User: The target is a bacterial DUF503 domain-containing protein, paired with an 88-residue minibinder.

Target sequence: MLVGTLRVELLITDAFSLKEKRFILKSIKDKLRHRYNCSIAEIDYQDKWQHSVLGVALVSNDRRFIDAVIQKVLRTILEDHRIEVIDQLIEIF

Starting binder: SADAAMRAKLAAFYQRVARSNDPDEMRRRAEEGFRLLGEEIKQLEADGEITAEEREQLEYLLALYAKKVEFDARLLEQANRRARELGQ

Predicted complex (target, then binder):
């Protein structure tokens, strides 16, 4: 059993309040859950307007599948004009 | 407001730095520009144009943009290395 994780640190450029940040993050999380059958949550900086860390996890017996999904998740995040990725960490256990 | 104007100035400066094709130039321009913008943020507080809370938030945002430039520079270094390997 392999567990893939992605920790991605975000700058939310369009957020000027916690309400705006939460709306943007909900939009991204819902899109990613819909497309990629993964677990996703905000795991740090919940009280900062323009700062967040999202954690993503998935289970498979195929490392190439895990890598492919993580890259698609990253591509989807990078395409969103409301956010910037400022750090990322991929781990497969 | 002065807070909103500075937030826009930070974003615009980042966009200019992000257009560079040279990761070392990106870092140099970011270091100098964010230093000067950090000084301007402190001056805005000293002049009474922003509150201490706004200064703290702007300094936090400035640090996030600096971290973003470093991430962009690392990605560009990786892309340049791959291009050299393929161009052999």
């Amino acid at each position: 059993m392999l567990v893939g994780t992605l920790r991605v640190e975000l700058l939310i450029t369009d957020a000027f309040s916690l309400k705006e940040k939460r709306f943007i993050l909900k939009s991204i999380k819902d899109k990613l859950r819909h497309r990629y059958n993964c677990s996703i949550a905000e795991i740090d900086y919940q009280d900062k307007w323009q700062h967040s860390v999202l954690g993503v996890a998935l289970v498979s017996n195929d490392r190439r599948f895990i890598d492919a999904v993580i890259q698609k998740v990253l591509r989807t995040i990078l395409e969103d004009h409301r956010i910037e990725v400022i750090d990322q960490l991929i781990e497969i256990f | 407001s002065a807070d909103a104007a500075m937030r826009a100035k930070l974003a615009a400066f980042y966009q200019r730095v992000a257009r560079s094709n040279d990761p070392d130039e990106m870092r140099r321009r970011a270091e100098e520009g964010f230093r000067l913008l950090g000084e301007e943020i402190k001056q805005l507080e000293a002049d009474g144009e922003i509150t201490a809370e706004e200064r703290e938030q702007l300094e936090y945002l400035l640090a996030l943009y600096a971290k973003k430039v470093e991430f962009d520079a690392r990605l560009l270094e990786q892309a340049n290395r791959r291009a050299r390997e393929l161009g052999q």

What is the site like?

Expert: Its strands present hydrophobic Leu11, Val85 and Ile86 among His51 and acidic Glu9, Glu84 and Asp87, while loops add Phe16, Lys48, Trp49 and Gln50. The binder meets them mainly through helix 3. All structures here are predicted, and every outcome comes from scoring their interfaces, with nothing measured.

User: What does Y65E do to the starting binder?

Expert: Tyr65, in helix 3, rests against the target's Leu11. The mutant ranks worse and has no reliable pose, probably because a charged glutamate covers leucine poorly.

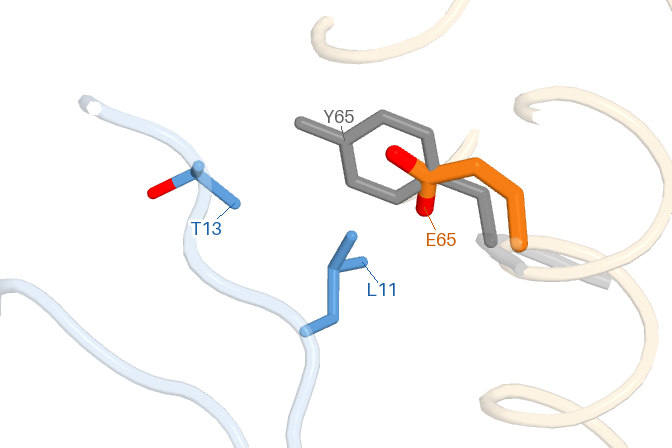
Y65E, with the old side chain gray, the new one orange, and target Leu11 and Thr13 blue. Here and below, any dashes link polar atoms that lie close in one sampled model; the description keeps to bonds found in a majority of the models.

User: And A8E+K68R?

Expert: Ala8, in helix 1, has no steady partner. Lys68, in helix 3, lies along target residues 84 to 86, forming a salt bridge with Glu84 and a hydrogen bond to Val85's backbone. This pair is far inferior by the score and cannot be placed confidently. Arginine may fit lysine's niche badly, though either substitution could be responsible.

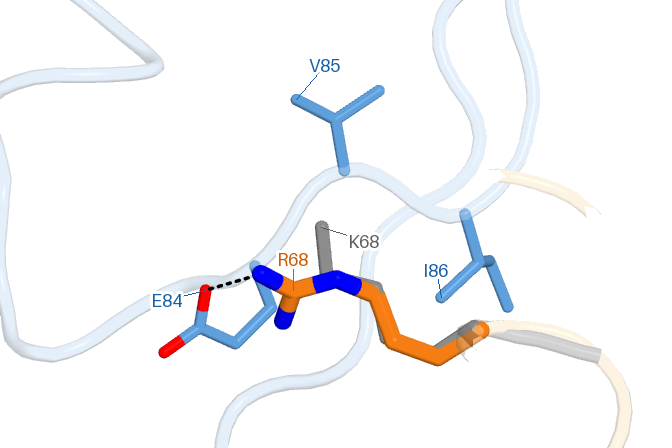
K68R beside target Glu84, Val85 and Ile86.

User: How about R7K+F71W?

Expert: Arg7, in helix 1, touches target Phe16 and hydrogen-bonds to Gln50. Phe71, in helix 3, covers the target's Val85 through Gln88. The ranking is essentially unchanged, so the start remains the running best. Lys7 keeps only Phe16 and Trp71 loses Val85, while binder Lys68 trades its backbone bond for contact with target Leu11. These similar side chains seem tolerated together.

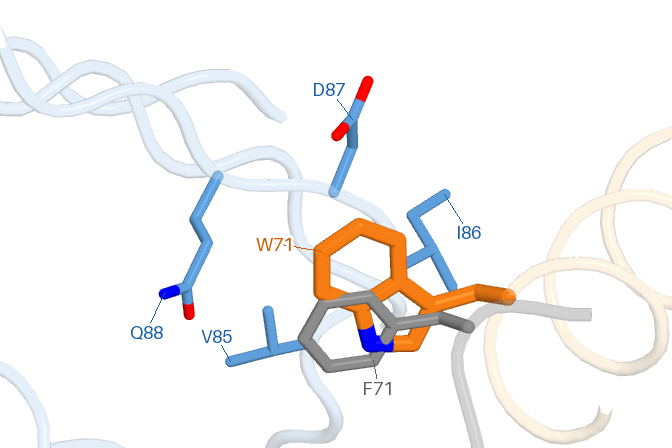
F71W with target Val85, Ile86, Asp87 and Gln88.

User: What happens with L61T?

Expert: Leu61, in helix 3, leans on target Gln50. The mutant ranks about level and is not kept. Threonine only grazes Gln50, suggesting that this packing contributes little.

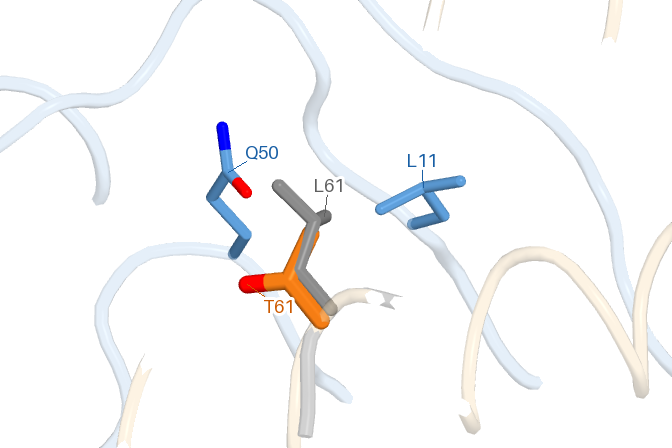
L61T near target Leu11 and Gln50.

User: And L64N?

Expert: Leu64, in helix 3, sits against the target's Leu11 and His51. Asparagine ranks far worse, with no dependable pose. It is similar in size, so the likely problem is burying a polar amide on a hydrophobic patch.

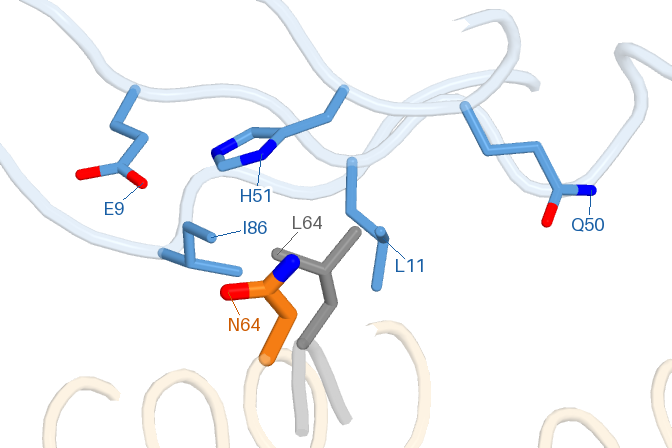
L64N among target Glu9, Leu11, Gln50, His51 and Ile86.

User: What about Y60D?

Expert: Tyr60, in helix 3, contacts target Lys48 and hydrogen-bonds to His51. Aspartate is superior by the score, making this the running best. It preserves both interactions, and its charge may suit Lys48. Binder Arg7 and Glu53 now reach target Trp49, and binder Gln57 bonds to target Asp47's backbone, although the binder's Lys68 loses its backbone bond and Phe71 some packing.

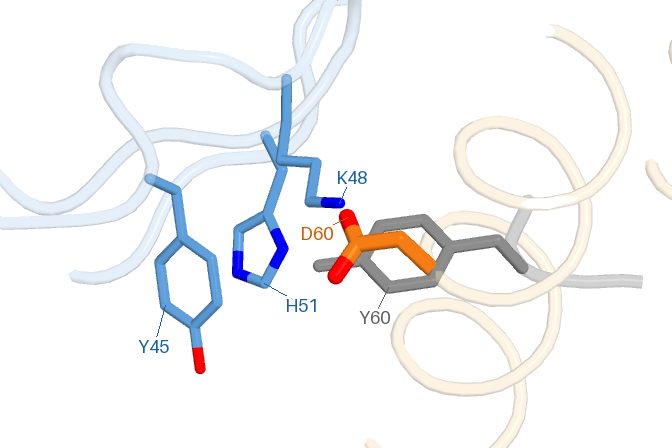
Y60D with target Tyr45, Lys48 and His51.

User: From there, what does R7P+Q57R+D60Y do?

Expert: Arg7 touches target Phe16 and Trp49, and Asp60 meets Lys48 and His51. Gln57, in helix 3, contacts target Lys48 and Trp49 and bonds to the backbones of Asp47 and Trp49. The combination ranks better, and all three carry forward. Pro7 keeps Phe16, Arg57 lies against Trp49, and Tyr60 retains the His51 bond. Binder Lys68 regains its backbone bond, and binder Leu64 shifts from target Glu9 and Ile86 to Gln50. The helix may sit more favorably, but no single substitution can take the credit.

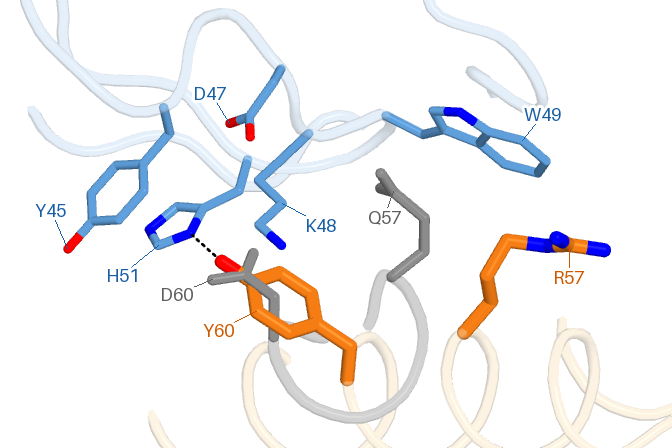
D60Y and Q57R with target Asp47, Lys48, Trp49 and His51.

User: How does Y60Q fare?

Expert: The restored Tyr60 touches target Lys48 and bonds to His51. By the score, glutamine is far inferior. It hardly reaches Lys48 and loses His51, which both tyrosine and aspartate engage, so that loss plausibly matters.

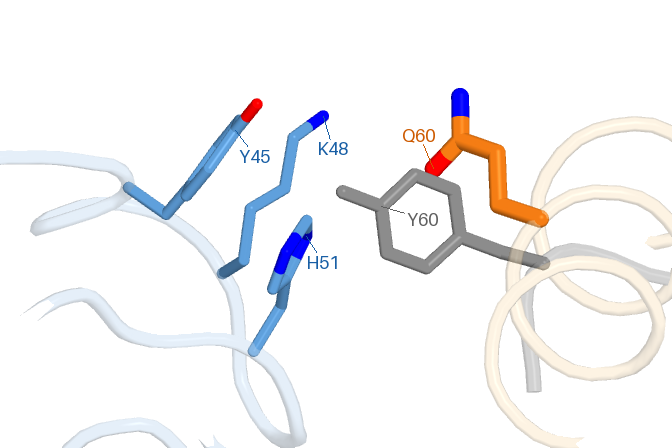
Y60Q near target Tyr45, Lys48 and His51.

User: And Y60E?

Expert: This replaces the same tyrosine beside target Lys48 and His51, and it ranks worse. Glutamate forms a salt bridge with Lys48 but misses His51. Charge pairing apparently cannot make up for the histidine contact.

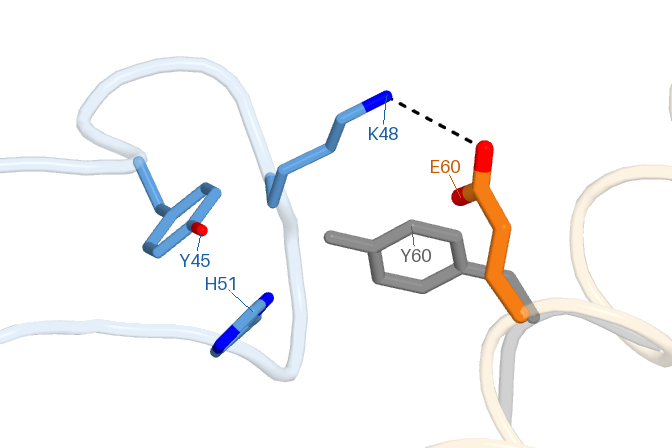
Y60E beside target Tyr45, Lys48 and His51.

User: What about Y65E+K67I?

Expert: Tyr65 now covers target Leu11 and Thr13. Lys67, in helix 3, lies on target Ile86 and forms a salt bridge with Glu9. The mutant ranks far worse, and its placement is uncertain. Losing a ring and making the binder more negative beside an acidic surface may both hurt.

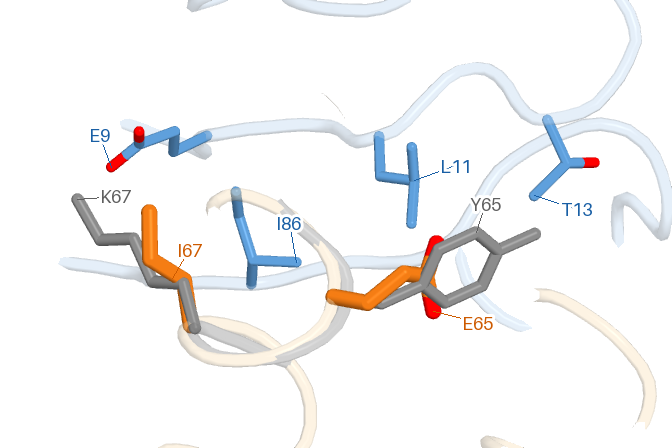
K67I and Y65E overlaid on the earlier pose, with target Glu9, Leu11, Thr13 and Ile86.

User: What does K68M do?

Expert: Lys68 touches target Ile86, pairs with Glu84 and bonds to Val85's backbone. Methionine proves far inferior by the score, leaving no trustworthy pose. It offers similar length without the charged tip, which suggests that lysine's polar interactions are important.

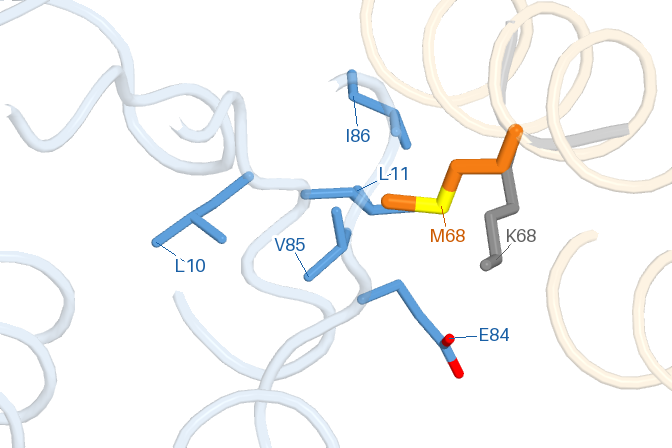
K68M overlaid on the earlier pose, with target Leu11, Glu84, Val85 and Ile86.

User: And R57Y+Y60F+L61V?

Expert: On the target, Arg57 meets Trp49, Tyr60 meets Lys48 and His51, and Leu61 meets Gln50. Together the substitutions rank far worse, with no convincing complex. Phenylalanine lacks the hydroxyl for bonding to His51, but its effect cannot be separated from the others.

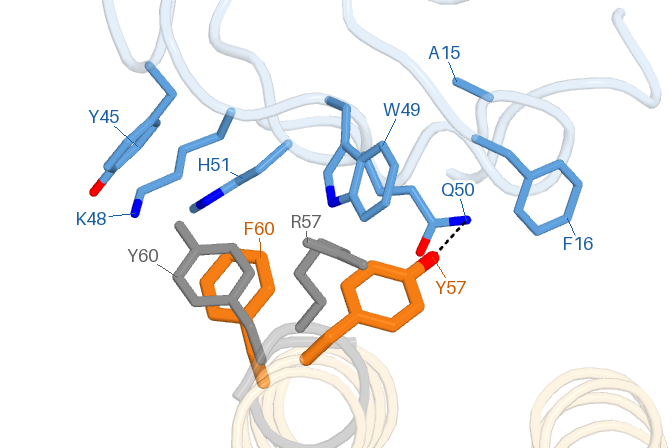
Y60F and R57Y with target Phe16, Lys48, Trp49, Gln50 and His51.

User: How about P7R+A63R+K68R?

Expert: Pro7 touches target Phe16, Ala63 in helix 3 has no regular partner, and Lys68 engages target Glu84, Val85 and Ile86. The result is far inferior by the score. Arg7 keeps Phe16, Arg63 finds no steady contact, and Arg68 keeps the salt bridge but lacks the backbone bond. Binder Leu61 and Leu64 also leave target Gln50. A positive charge at 68 may be insufficient, though this mutant doesn't isolate it.

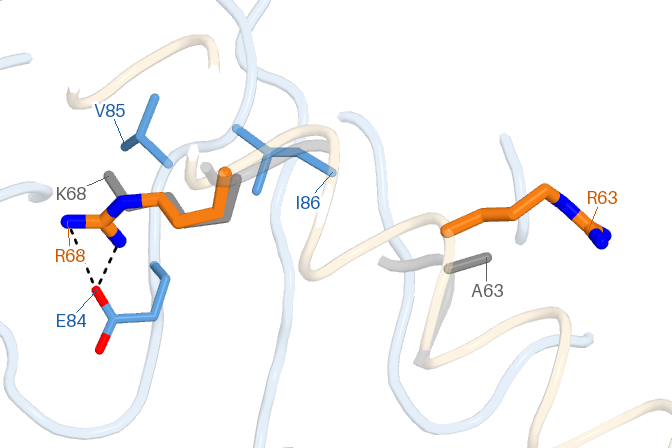
K68R and A63R with target Glu84, Val85 and Ile86.

User: What happens with K67H+K68W?

Expert: These lysines pair with the target's Glu9 and Glu84, respectively. Replacing both ranks far worse and leaves the pose unresolved. Bulky, largely neutral rings probably cannot stand in for those salt bridges.

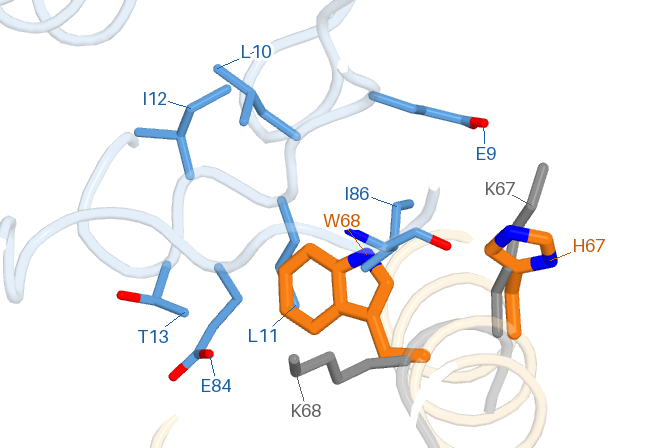
K68W and K67H overlaid on the earlier pose, with target Glu9, Leu11, Glu84 and Ile86.

User: And Y65V+K67N?

Expert: Tyr65 rests on target Leu11 and Thr13, and Lys67 on Glu9 and Ile86. By the score this mutant is far inferior, and it has no reliable placement. Both new side chains are shorter and may fall short of those partners.

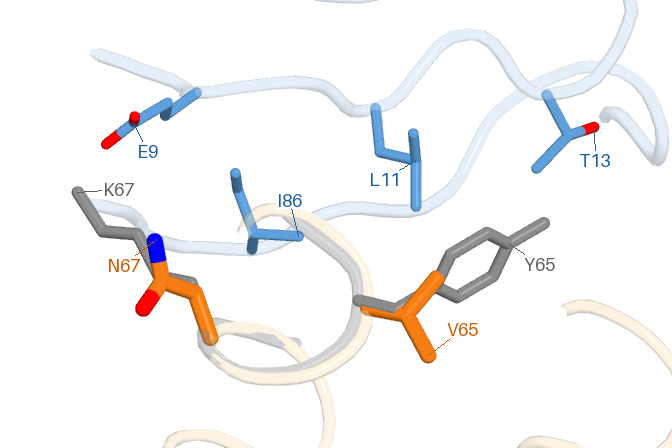
K67N and Y65V overlaid on the earlier pose, with target Glu9, Leu11, Thr13 and Ile86.

User: What about R57L?

Expert: Arg57 lies against target Trp49. Leucine ranks far worse, yet still touches Trp49, so the contacts don't explain the drop. One possibility is a lost attraction between arginine's charge and the aromatic ring.

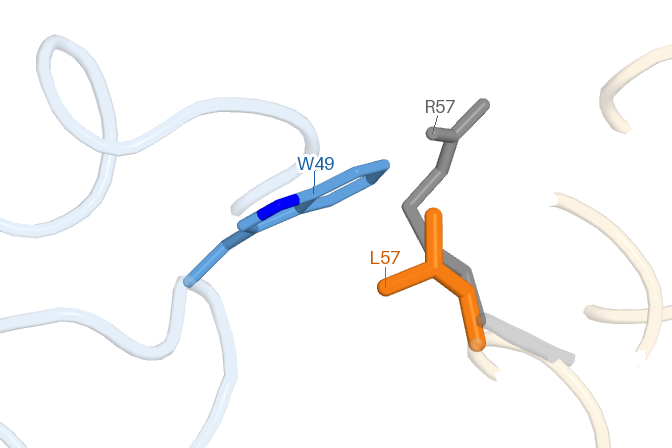
R57L beside target Trp49.

User: How does Q15R+Y65W fare?

Expert: Gln15, in helix 1, just brushes target Glu84, while Tyr65 covers Leu11 and Thr13. The pair is superior by the score and becomes the running best. Trp65 keeps both partners and adds Glu84, whereas Arg15 makes no lasting contact. The broader ring is a plausible cause, but extra positive charge near an acidic site could also help.

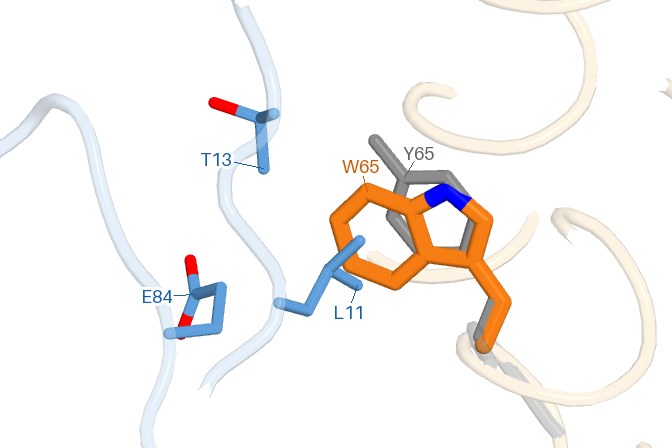
Y65W with target Leu11, Thr13 and Glu84.

User: And K67Y?

Expert: Lys67 still touches target Ile86 and pairs with Glu9. Tyrosine ranks worse. It keeps Ile86 and gains a hydrogen bond to target Asp87, which seemingly fails to repay the lost salt bridge.

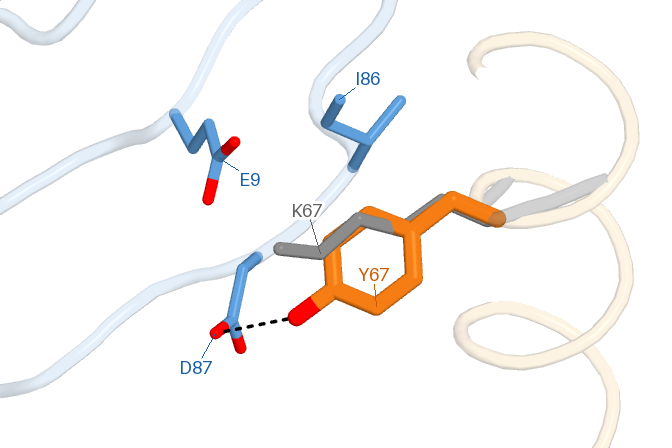
K67Y among target Glu9, Ile86 and Asp87.

User: What does K68W+F71W do?

Expert: Lys68 engages the target's Glu84 through Ile86, and Phe71 its Val85 through Gln88. This mutant ranks far worse and cannot be positioned with confidence. Since Trp71 is tolerated in R7K+F71W, losing the lysine is the likelier cause.

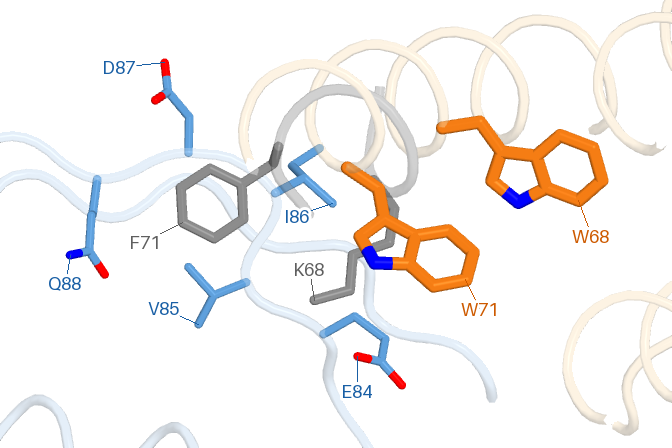
F71W and K68W overlaid on the earlier pose, with target Glu84 through Gln88.

User: Which design is best overall?

Expert: The one carrying R7P+Q15R+Q57R+Y65W, with position 60 back at tyrosine. It ranks far better than the start, and its interface is confidently predicted.

Final binder: SADAAMPAKLAAFYRRVARSNDPDEMRRRAEEGFRLLGEEIKQLEADGEITAEERERLEYLLALWAKKVEFDARLLEQANRRARELGQ

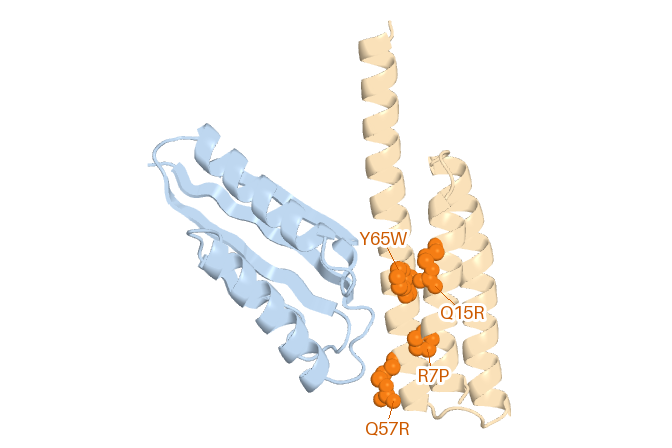
The final complex, with the target pale blue, the binder pale orange and the side chains changed from the start as orange spheres.

User: What does this target want from a binder?

Expert: The predictions favor a helix with a hydrophobic center and precisely placed polar groups. Binder Leu64 and a large aromatic at 65 cover target Leu11, while an aromatic at 71 lies over target Ile86 through Gln88. Lysines at 67 and 68 pair with target Glu9 and Glu84, with Lys68 also bonding to the backbone of Val85. Binder Arg74 pairs with target Asp87, though no mutant tests it.

Toward the loops, they favor arginine at 57 against target Trp49, and a side chain at 60 that hydrogen-bonds to target His51, as tyrosine and aspartate do. Positions 7 and 61 look more forgiving.

They argue against asparagine at 64, glutamate at 65, leucine at 57, and glutamine or glutamate at 60. They also favor leaving both lysines in place, since every mutant that replaces either ranks worse, even when arginine preserves the charge.